Substitutions in a minibinder against a DUF2147 domain-containing protein

The target was a DUF2147 domain-containing protein from Gammaproteobacteria.

Target sequence: MPKKLLLLSLLSWITSDFALAGTYEWTSAYTQGVEEHLVDDGNGNELNISCPDYDAGPVTAYAGIRGKQYSSDKGDGFDVIVDGTTYSNPFFTDCHACGANFPGFWAALRKANNLQISAEGKTVKLPTKNLKKVLLPYSDKQNICRSAW

Starting binder sequence: GPPKKIVTLSKDKDGNKSAEISTNDESLKNIELDEEKIFEKAYESMKKLYDLLKKILEKQGVKYNIKIIMQVKEDGSMKIILIIIPEN

This is the structural model for those sequences.
Amino acid sequence: MPKKLLLLSLLSWITSDFALAGTYEWTSAYTQGVEEHLVDDGNGNELNISCPDYDAGPVTAYAGIRGKQYSSDKGDGFDVIVDGTTYSNPFFTDCHACGANFPGFWAALRKANNLQISAEGKTVKLPTKNLKKVLLPYSDKQNICRSAW
Amino acid sequence: GPPKKIVTLSKDKDGNKSAEISTNDESLKNIELDEEKIFEKAYESMKKLYDLLKKILEKQGVKYNIKIIMQVKEDGSMKIILIIIPEN
Repeated sequence: MPKKLLLLSLLSWITSDFALAGTYEWTSAYTQGVEEHLVDDGNGNELNISCPDYDAGPVTAYAGIRGKQYSSDKGDGFDVIVDGTTYSNPFFTDCHACGANFPGFWAALRKANNLQISAEGKTVKLPTKNLKKVLLPYSDKQNICRSAW
Repeated sequence: GPPKKIVTLSKDKDGNKSAEISTNDESLKNIELDEEKIFEKAYESMKKLYDLLKKILEKQGVKYNIKIIMQVKEDGSMKIILIIIPEN
């Protein structure tokens, strides 16, 4: 069995346990050099922030919006609305302006009281419970969620 | 299903610690983990905890894939779920 298929099997198994841990509150996970921060509401709405370790790449994210998945690095991605401010596909950081704006977005996200995600004309609200504890300040030495620039 | 060991460690808001351990494979019952050291490293970072666990498990003679799940609550309580699966 190829290692990639084994990893997918592990993720499926872990995702089952993780759904209970992540429902309605922000949760972190770490395996094989990837740190994740995620939340879901049990209704097909979710945000997963994936942060490669060891300088293996920039942050990426995927969102679930009413059960449909959107990736920050595919197509138009998804927008994030933090306390009424809209950030256009902010987890895509692989351009100079995109990367330069990411620390400011991250700072806003950490402090969110009202968090929404949007794609294809759909907007949903996400829980923010434990968010400030789970996301470290961008400049924190332990934070590995970095822009490409 | 595939062999695995799940260790759930909790620290409540008053600092009281507890552990729950389950496994579906007899060979995984003898894996020994130091709860105090796990909480100590989790406070530092998930990466440092992962590296510690890799070292401990490698010394026990079998390679393992490890996933750490952590919930840190506003009231100061913490929950850590360790999922340990032998690597083939």

All structures and outcomes below were computed predictions, and none was confirmed by experiment.

1. The first substitution, I69E, replaced a residue in the binder's third strand that only grazed target Ala21, Thr27, Ser28 and Ala29. It was predicted to weaken binding. Glu69 lay against target Leu20 in a shifted pose, where a carboxylate was probably a poor match for the largely nonpolar surroundings. The starting binder remained the working design.

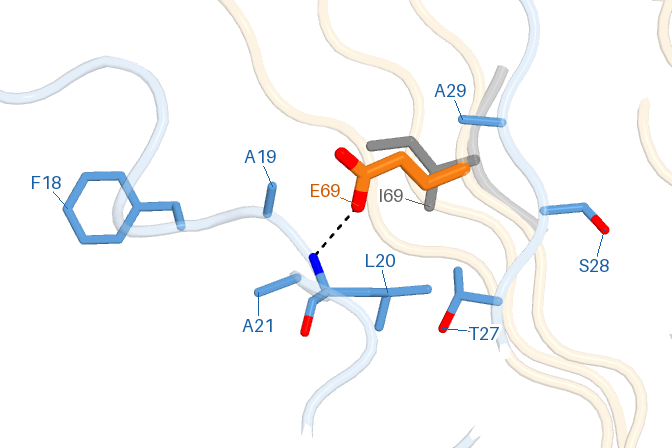
I69E, with the old side chain in gray, the new one in orange and target residues, including Leu20, Ala21 and Thr27, in blue. In every panel, a dashed line is a polar contact in that particular model; only those that persist from model to model count as bonds in the text.

2. M46K changed a methionine in the binder's second helix that rested on target Ser28, Ala29 and Tyr30. By the model, this mutant was far less likely to bind. It could not be placed reliably on the target, so no contacts could be read. Burying a charge on that uncharged patch may have been too costly.

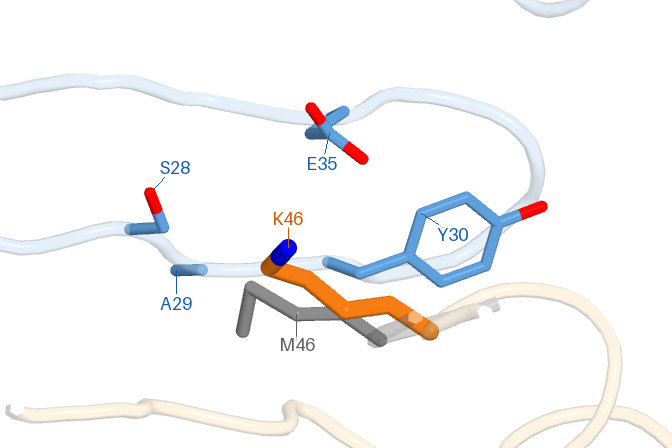
M46K beside target Ser28, Ala29, Tyr30 and Glu35.

3. E74Q altered a binder loop residue that packed against target Asn130 and hydrogen-bonded to it through the backbone. The predicted effect was negative. Gln74 kept the hydrogen bond but lost the packing. Since the two side chains are similar in size, the charge may have helped seat the loop in this lysine-rich region of the target.

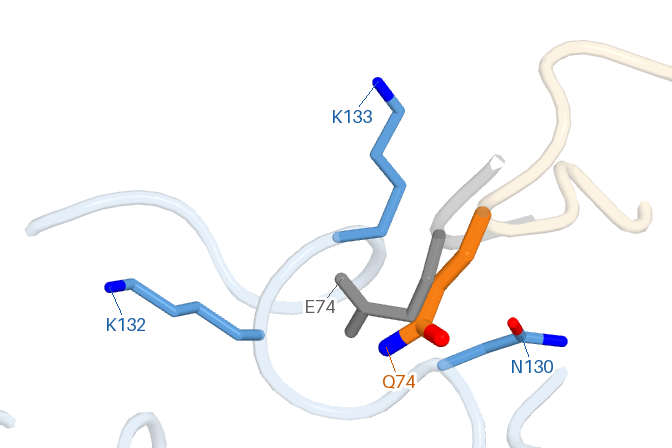
E74Q with target Asn130, Lys132 and Lys133.

4. In the binder's fourth strand, I83L replaced a side chain that touched target Ile14. The modelled interaction got stronger, and this mutant became the working design. Leu83 had no steady target contact, so the benefit was probably indirect. As the pose shifted, binder Glu44 gained a backbone hydrogen bond to target Gln142 and binder Met46 reached target Glu35, while binder Lys67 lost its salt bridge to target Glu36.

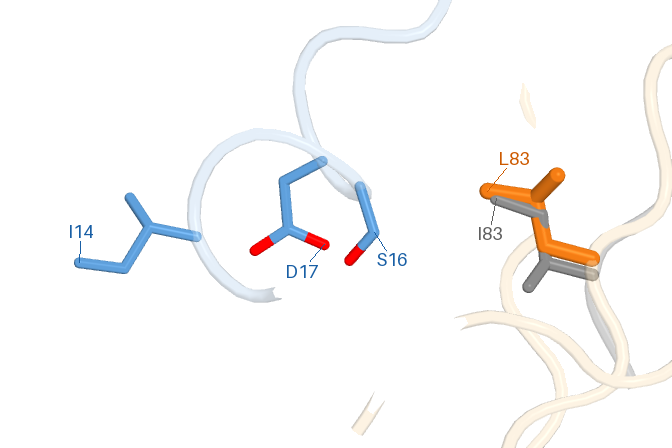
I83L near target Ile14, Ser16 and Asp17.

5. M46W put tryptophan where the binder's methionine now contacted target Ser28, Ala29, Tyr30 and Glu35. This was expected to hurt binding badly. Trp46 kept the first three partners but not Glu35, and binder Lys47 came away from target Tyr30. Binder Gln71 also lost its hydrogen bond to target Thr27. Despite new contacts elsewhere, the bulky ring seemed to unseat the central interface.

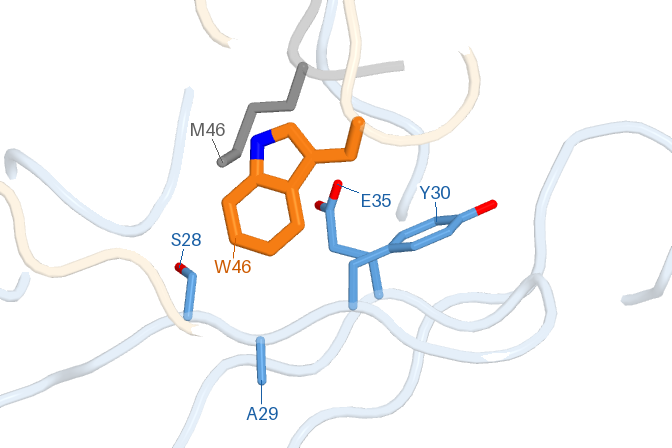
M46W against target Ser28, Ala29, Tyr30 and Glu35.

6. Gln71, in the binder's third strand, lay against target Thr27 and hydrogen-bonded to it before the substitution Q71E. The mutant was less likely to bind, by the model. Glu71 retained the packing without the hydrogen bond, which suggested a role for the amide as a donor, something a carboxylate cannot be.

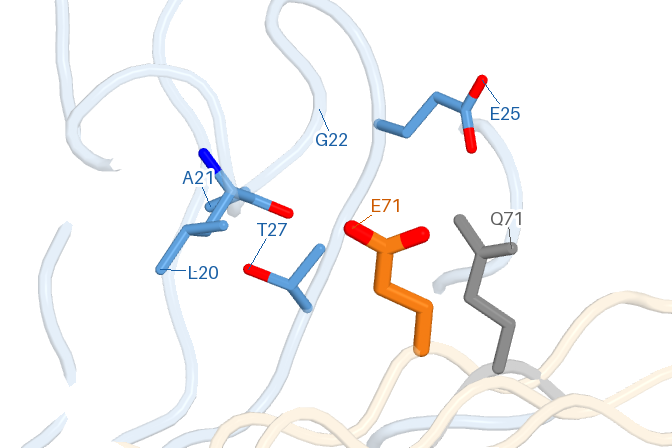
Q71E with nearby target residues, including Glu25 and Thr27.

7. I69W enlarged the binder strand residue that lightly brushed target Thr27, Ser28 and Ala29. The modelled interaction became much weaker. Trp69 made little contact itself, and the shifted binder lost its hydrogen bonds to target Gln142 and Thr27 and its packing on Glu35. Binder Lys73 also came close to the like charge of target Lys129. Together with I69E, this suggested that the site suited a compact nonpolar residue.

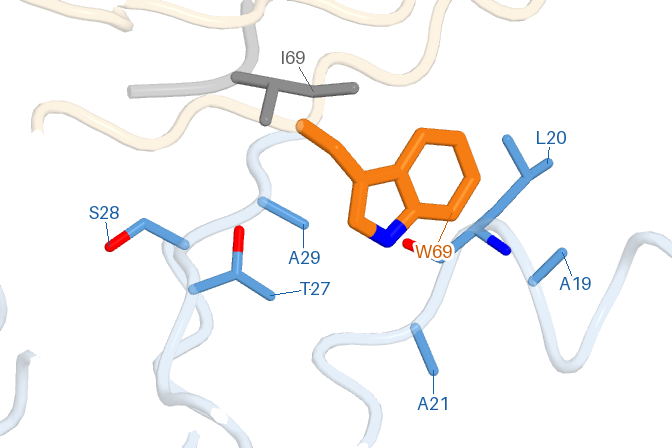
I69W among target residues including Ala21, Thr27, Ser28 and Ala29.

8. E74S shortened the binder loop residue that held target Asn130 by packing and a backbone hydrogen bond. The predicted effect was strongly negative. Ser74 only skimmed target Lys129, Asn130 and Lys133. Binder Val72 picked up a backbone hydrogen bond to Asn130, but contacts with target Gln142, Glu35 and Thr27 were lost. Loosening this loop apparently disturbed distant parts of the interface.

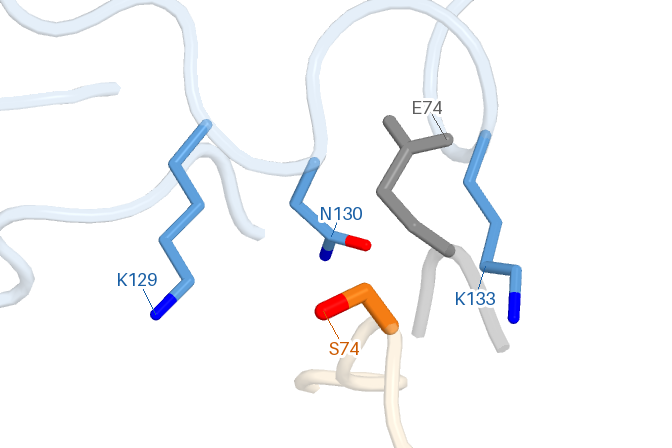
E74S beside target Lys129, Asn130 and Lys133.

9. I68M changed a residue in the binder's third strand whose backbone hydrogen-bonded to that of target Tyr30. Binding was predicted to weaken. Met68 kept the same bond, so the contacts did not explain the result. One possibility was that isoleucine, whose branched side chain favors strands, held this segment in better shape for pairing.

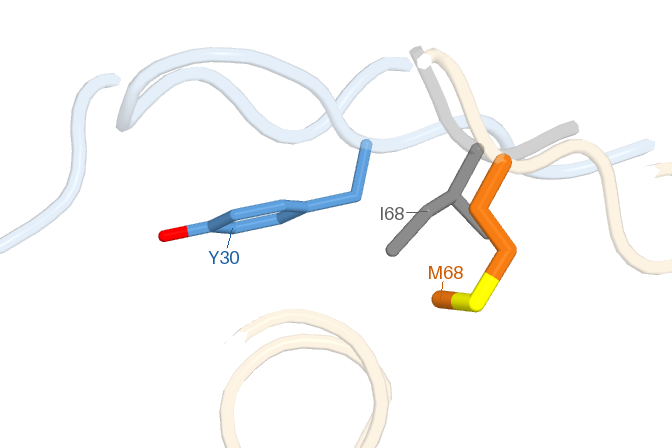
I68M next to target Tyr30.

10. K73M replaced the lysine in the binder's third strand that formed a salt bridge with target Glu25. The substitution was expected to hurt binding. Met73 made only glancing contact with target Glu25, Asn130 and Lys133. The lost charge pair was the likely cause, and the return of the bridge between binder Lys67 and target Glu36 did not make up for it.

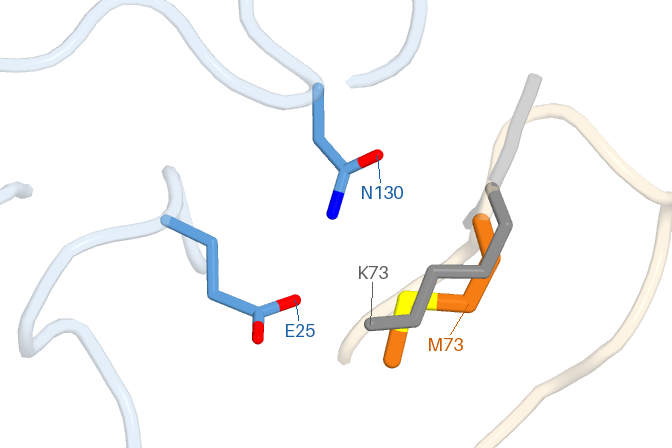
K73M with target Glu25 and Asn130.

11. Y50F removed the hydroxyl from a tyrosine in the binder's second helix, which lay on target Tyr30 and Thr31 and hydrogen-bonded to the backbone of Gln32. Predicted binding was about the same, and the working design kept tyrosine. Phe50 preserved the packing without the hydrogen bond, so the ring probably supplied most of this position's contribution.

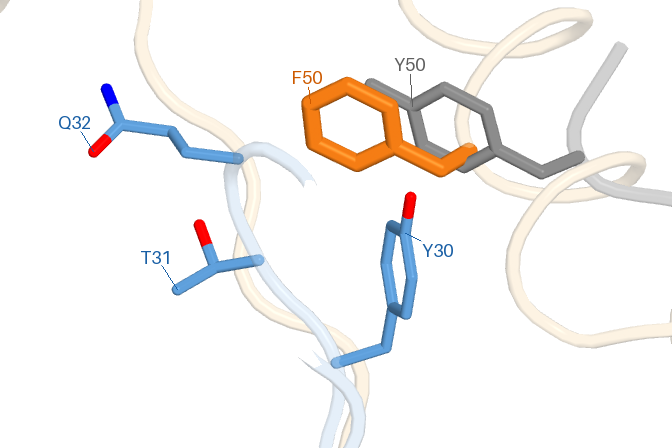
Y50F against target Tyr30, Thr31 and Gln32.

12. E74F placed an aromatic ring in the binder loop where glutamate had packed on and bonded to target Asn130. The modelled interaction got weaker. Phe74 gave up Asn130 and leaned on target Lys132 and Lys133 instead. That alternative packing may explain why it cost less than serine, though it did not match glutamate.

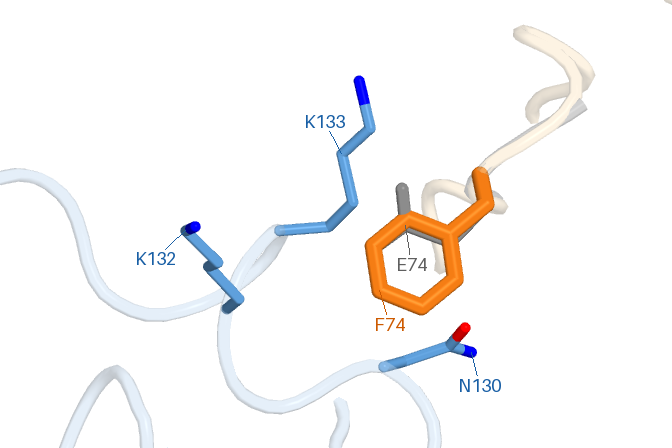
E74F near target Asn130, Lys132 and Lys133, with the old binder laid onto the new pose.

13. V72P, late in the binder's third strand, replaced a valine that touched target Lys133. By the model, the mutant was more likely to bind, and it became the working design, with Leu83 retained. Pro72 contacted both Lys133 and Val134 of the target helix. Its ring plausibly offered a better nonpolar fit and may also have stiffened the backbone ahead of the loop.

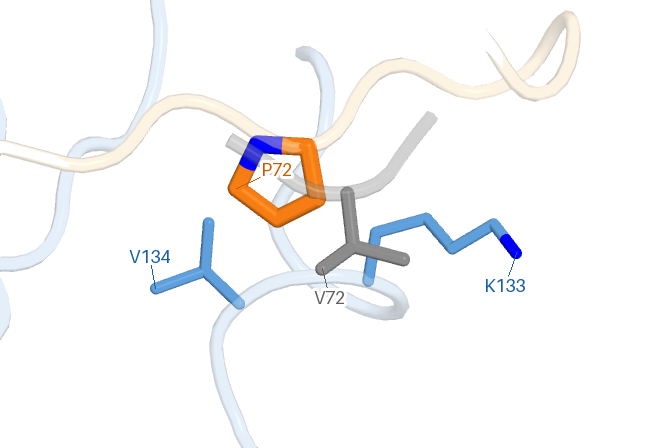
V72P beside target Lys133 and Val134.

14. M70R introduced a charge in the binder's third strand, at a residue paired backbone to backbone with target Ser28. The predicted effect was roughly neutral, and the substitution was not kept. Arg70 made the same hydrogen bond, suggesting that the main chain did the work here. A salt bridge that binder Lys67 made with target Asp17 in the working design disappeared at no evident cost.

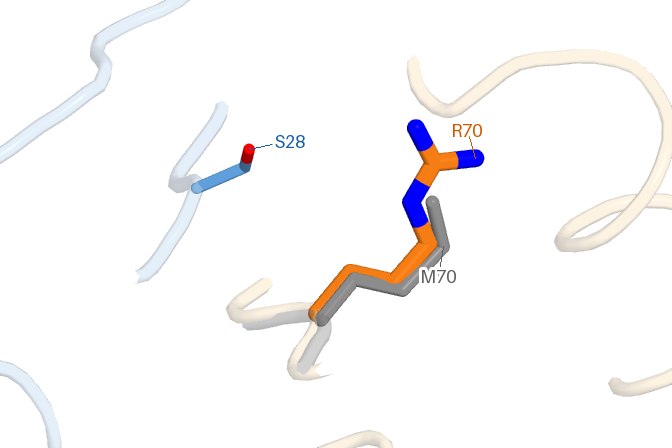
M70R next to target Ser28.

15. S45K lengthened a binder loop residue that scarcely reached target Gln142. The modelled interaction was essentially unchanged, so serine stayed. Lys45 only brushed target Gln142 and Ile144, and binder Lys67 again lost its bridge to target Asp17. The position seemed too peripheral for either side chain to matter much.

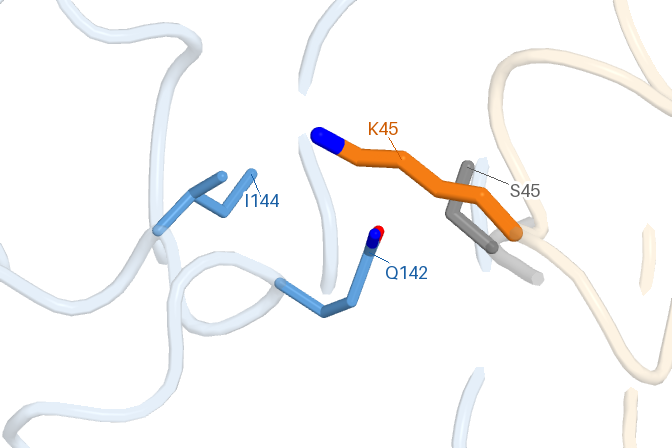
S45K near target Gln142 and Ile144.

16. K47R exchanged one basic residue for another in the binder's second helix, where lysine rested against target Tyr30 and Asp53. It was predicted to strengthen binding and joined Leu83 and Pro72 in the working design. Arg47 packed on target Tyr30 and Tyr54 and formed a salt bridge with Asp53. Its broad, flat guanidinium group likely suited a site combining aromatic rings with a carboxylate. Binder Glu74 also gained a hydrogen bond to the backbone of target Asn130, while the binder's bridge to target Asp17 was lost.

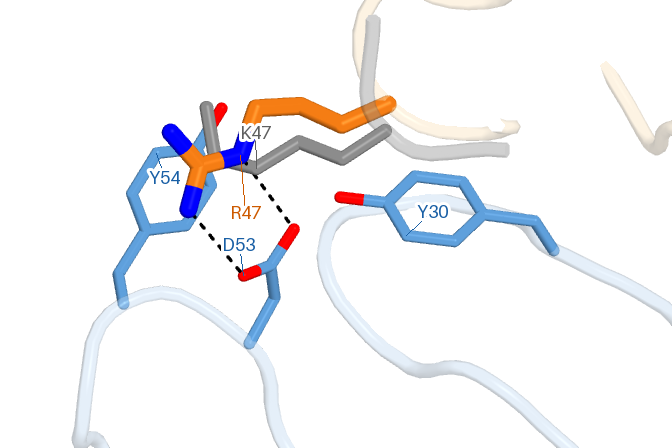
K47R among target Tyr30, Asp53 and Tyr54.

17. I68R put arginine at the binder strand position that paired with the backbone of target Tyr30. The mutant was much less likely to bind, by the model, and yielded no trustworthy arrangement of the complex. As with methionine, a long flexible side chain may have supported the strand poorly, here with the added cost of accommodating a charge.

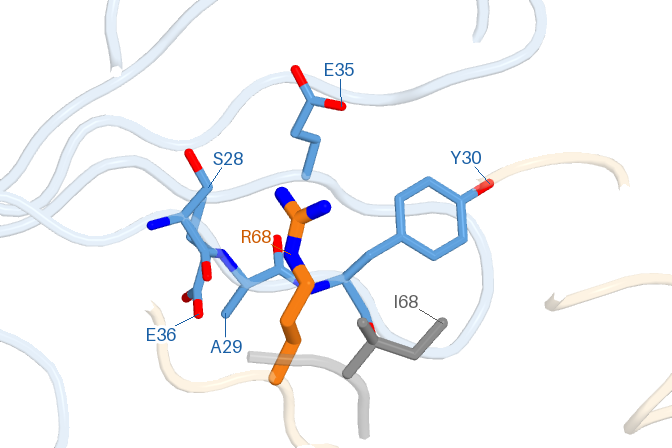
I68R laid onto the earlier design's pose, near target residues including Tyr30, Glu35 and Glu36.

18. M70T placed a small polar side chain on the binder residue whose backbone bonded to target Ser28. It was expected neither to help nor to hurt, and methionine was retained. Thr70 kept the pairing, although binder Glu74 lost its new hydrogen bond to the backbone of target Asn130. With arginine also tolerated, side chain identity appeared to matter little here.

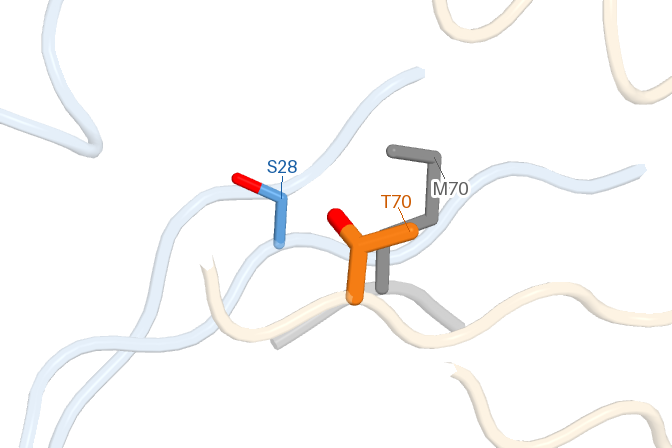
M70T beside target Ser28.

19. M46F substituted phenylalanine for the binder methionine that covered target Ser28, Ala29, Tyr30 and Glu35. The predicted effect on binding was negative. Phe46 touched the same residues, but binder Arg47 lost its packing on target Tyr30, and binder Glu74 lost its bond to the backbone of target Asn130. Like tryptophan, the rigid ring probably displaced a neighbor that flexible methionine could accommodate.

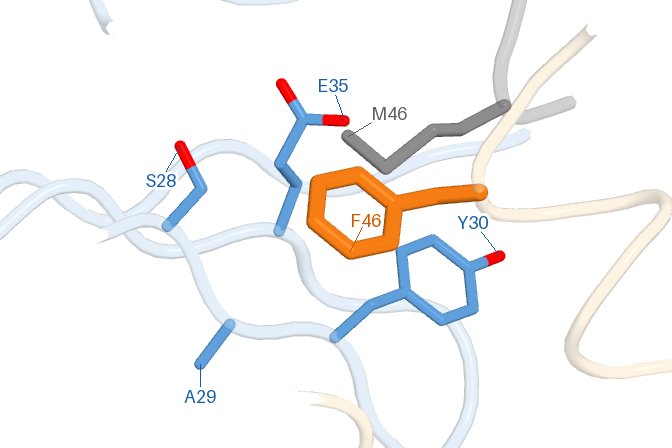
M46F against target Ser28, Ala29, Tyr30 and Glu35.

The best design overall was mutant 16, carrying K47R, V72P and I83L. By the model it was far more likely to bind than the starting binder, and its interface was predicted with confidence.

Final binder sequence: GPPKKIVTLSKDKDGNKSAEISTNDESLKNIELDEEKIFEKAYESMRKLYDLLKKILEKQGVKYNIKIIMQPKEDGSMKIILLIIPEN

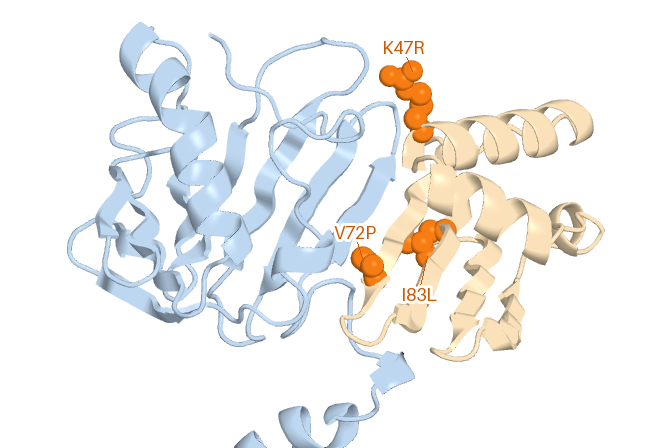
The whole final complex, with the target in pale blue, the binder in pale orange and the side chains that differ from the start as orange spheres.

The predictions favored a binder whose third strand paired with the target strand from Thr27 to Thr31, through the backbones of binder residues 66, 68 and 70. Position 70 tolerated varied side chains, whereas isoleucine did best among those tried at 68 and 69. Further along the binder, the model preferred an amide at 71 for target Thr27, proline at 72 against target Lys133 and Val134, a positive charge at 73 for target Glu25, and glutamate at 74 beside target Asn130.

On the binder's second helix, the predictions favored surrounding target Tyr30 with flexible, nonpolar methionine at 46, an aromatic ring at 50, and arginine at 47, which also engaged target Asp53 and Tyr54. Leucine was preferred at binder position 83, apparently for its effect on the pose. The binder changes to avoid, by the model, were charged or aromatic residues at 46 and 69, long flexible side chains at 68, an acid at 71, and loss of the charge at 73 or 74. A salt bridge from binder Lys67 appeared dispensable: it turned up in several mutants with weaker predicted binding and was absent from the final design.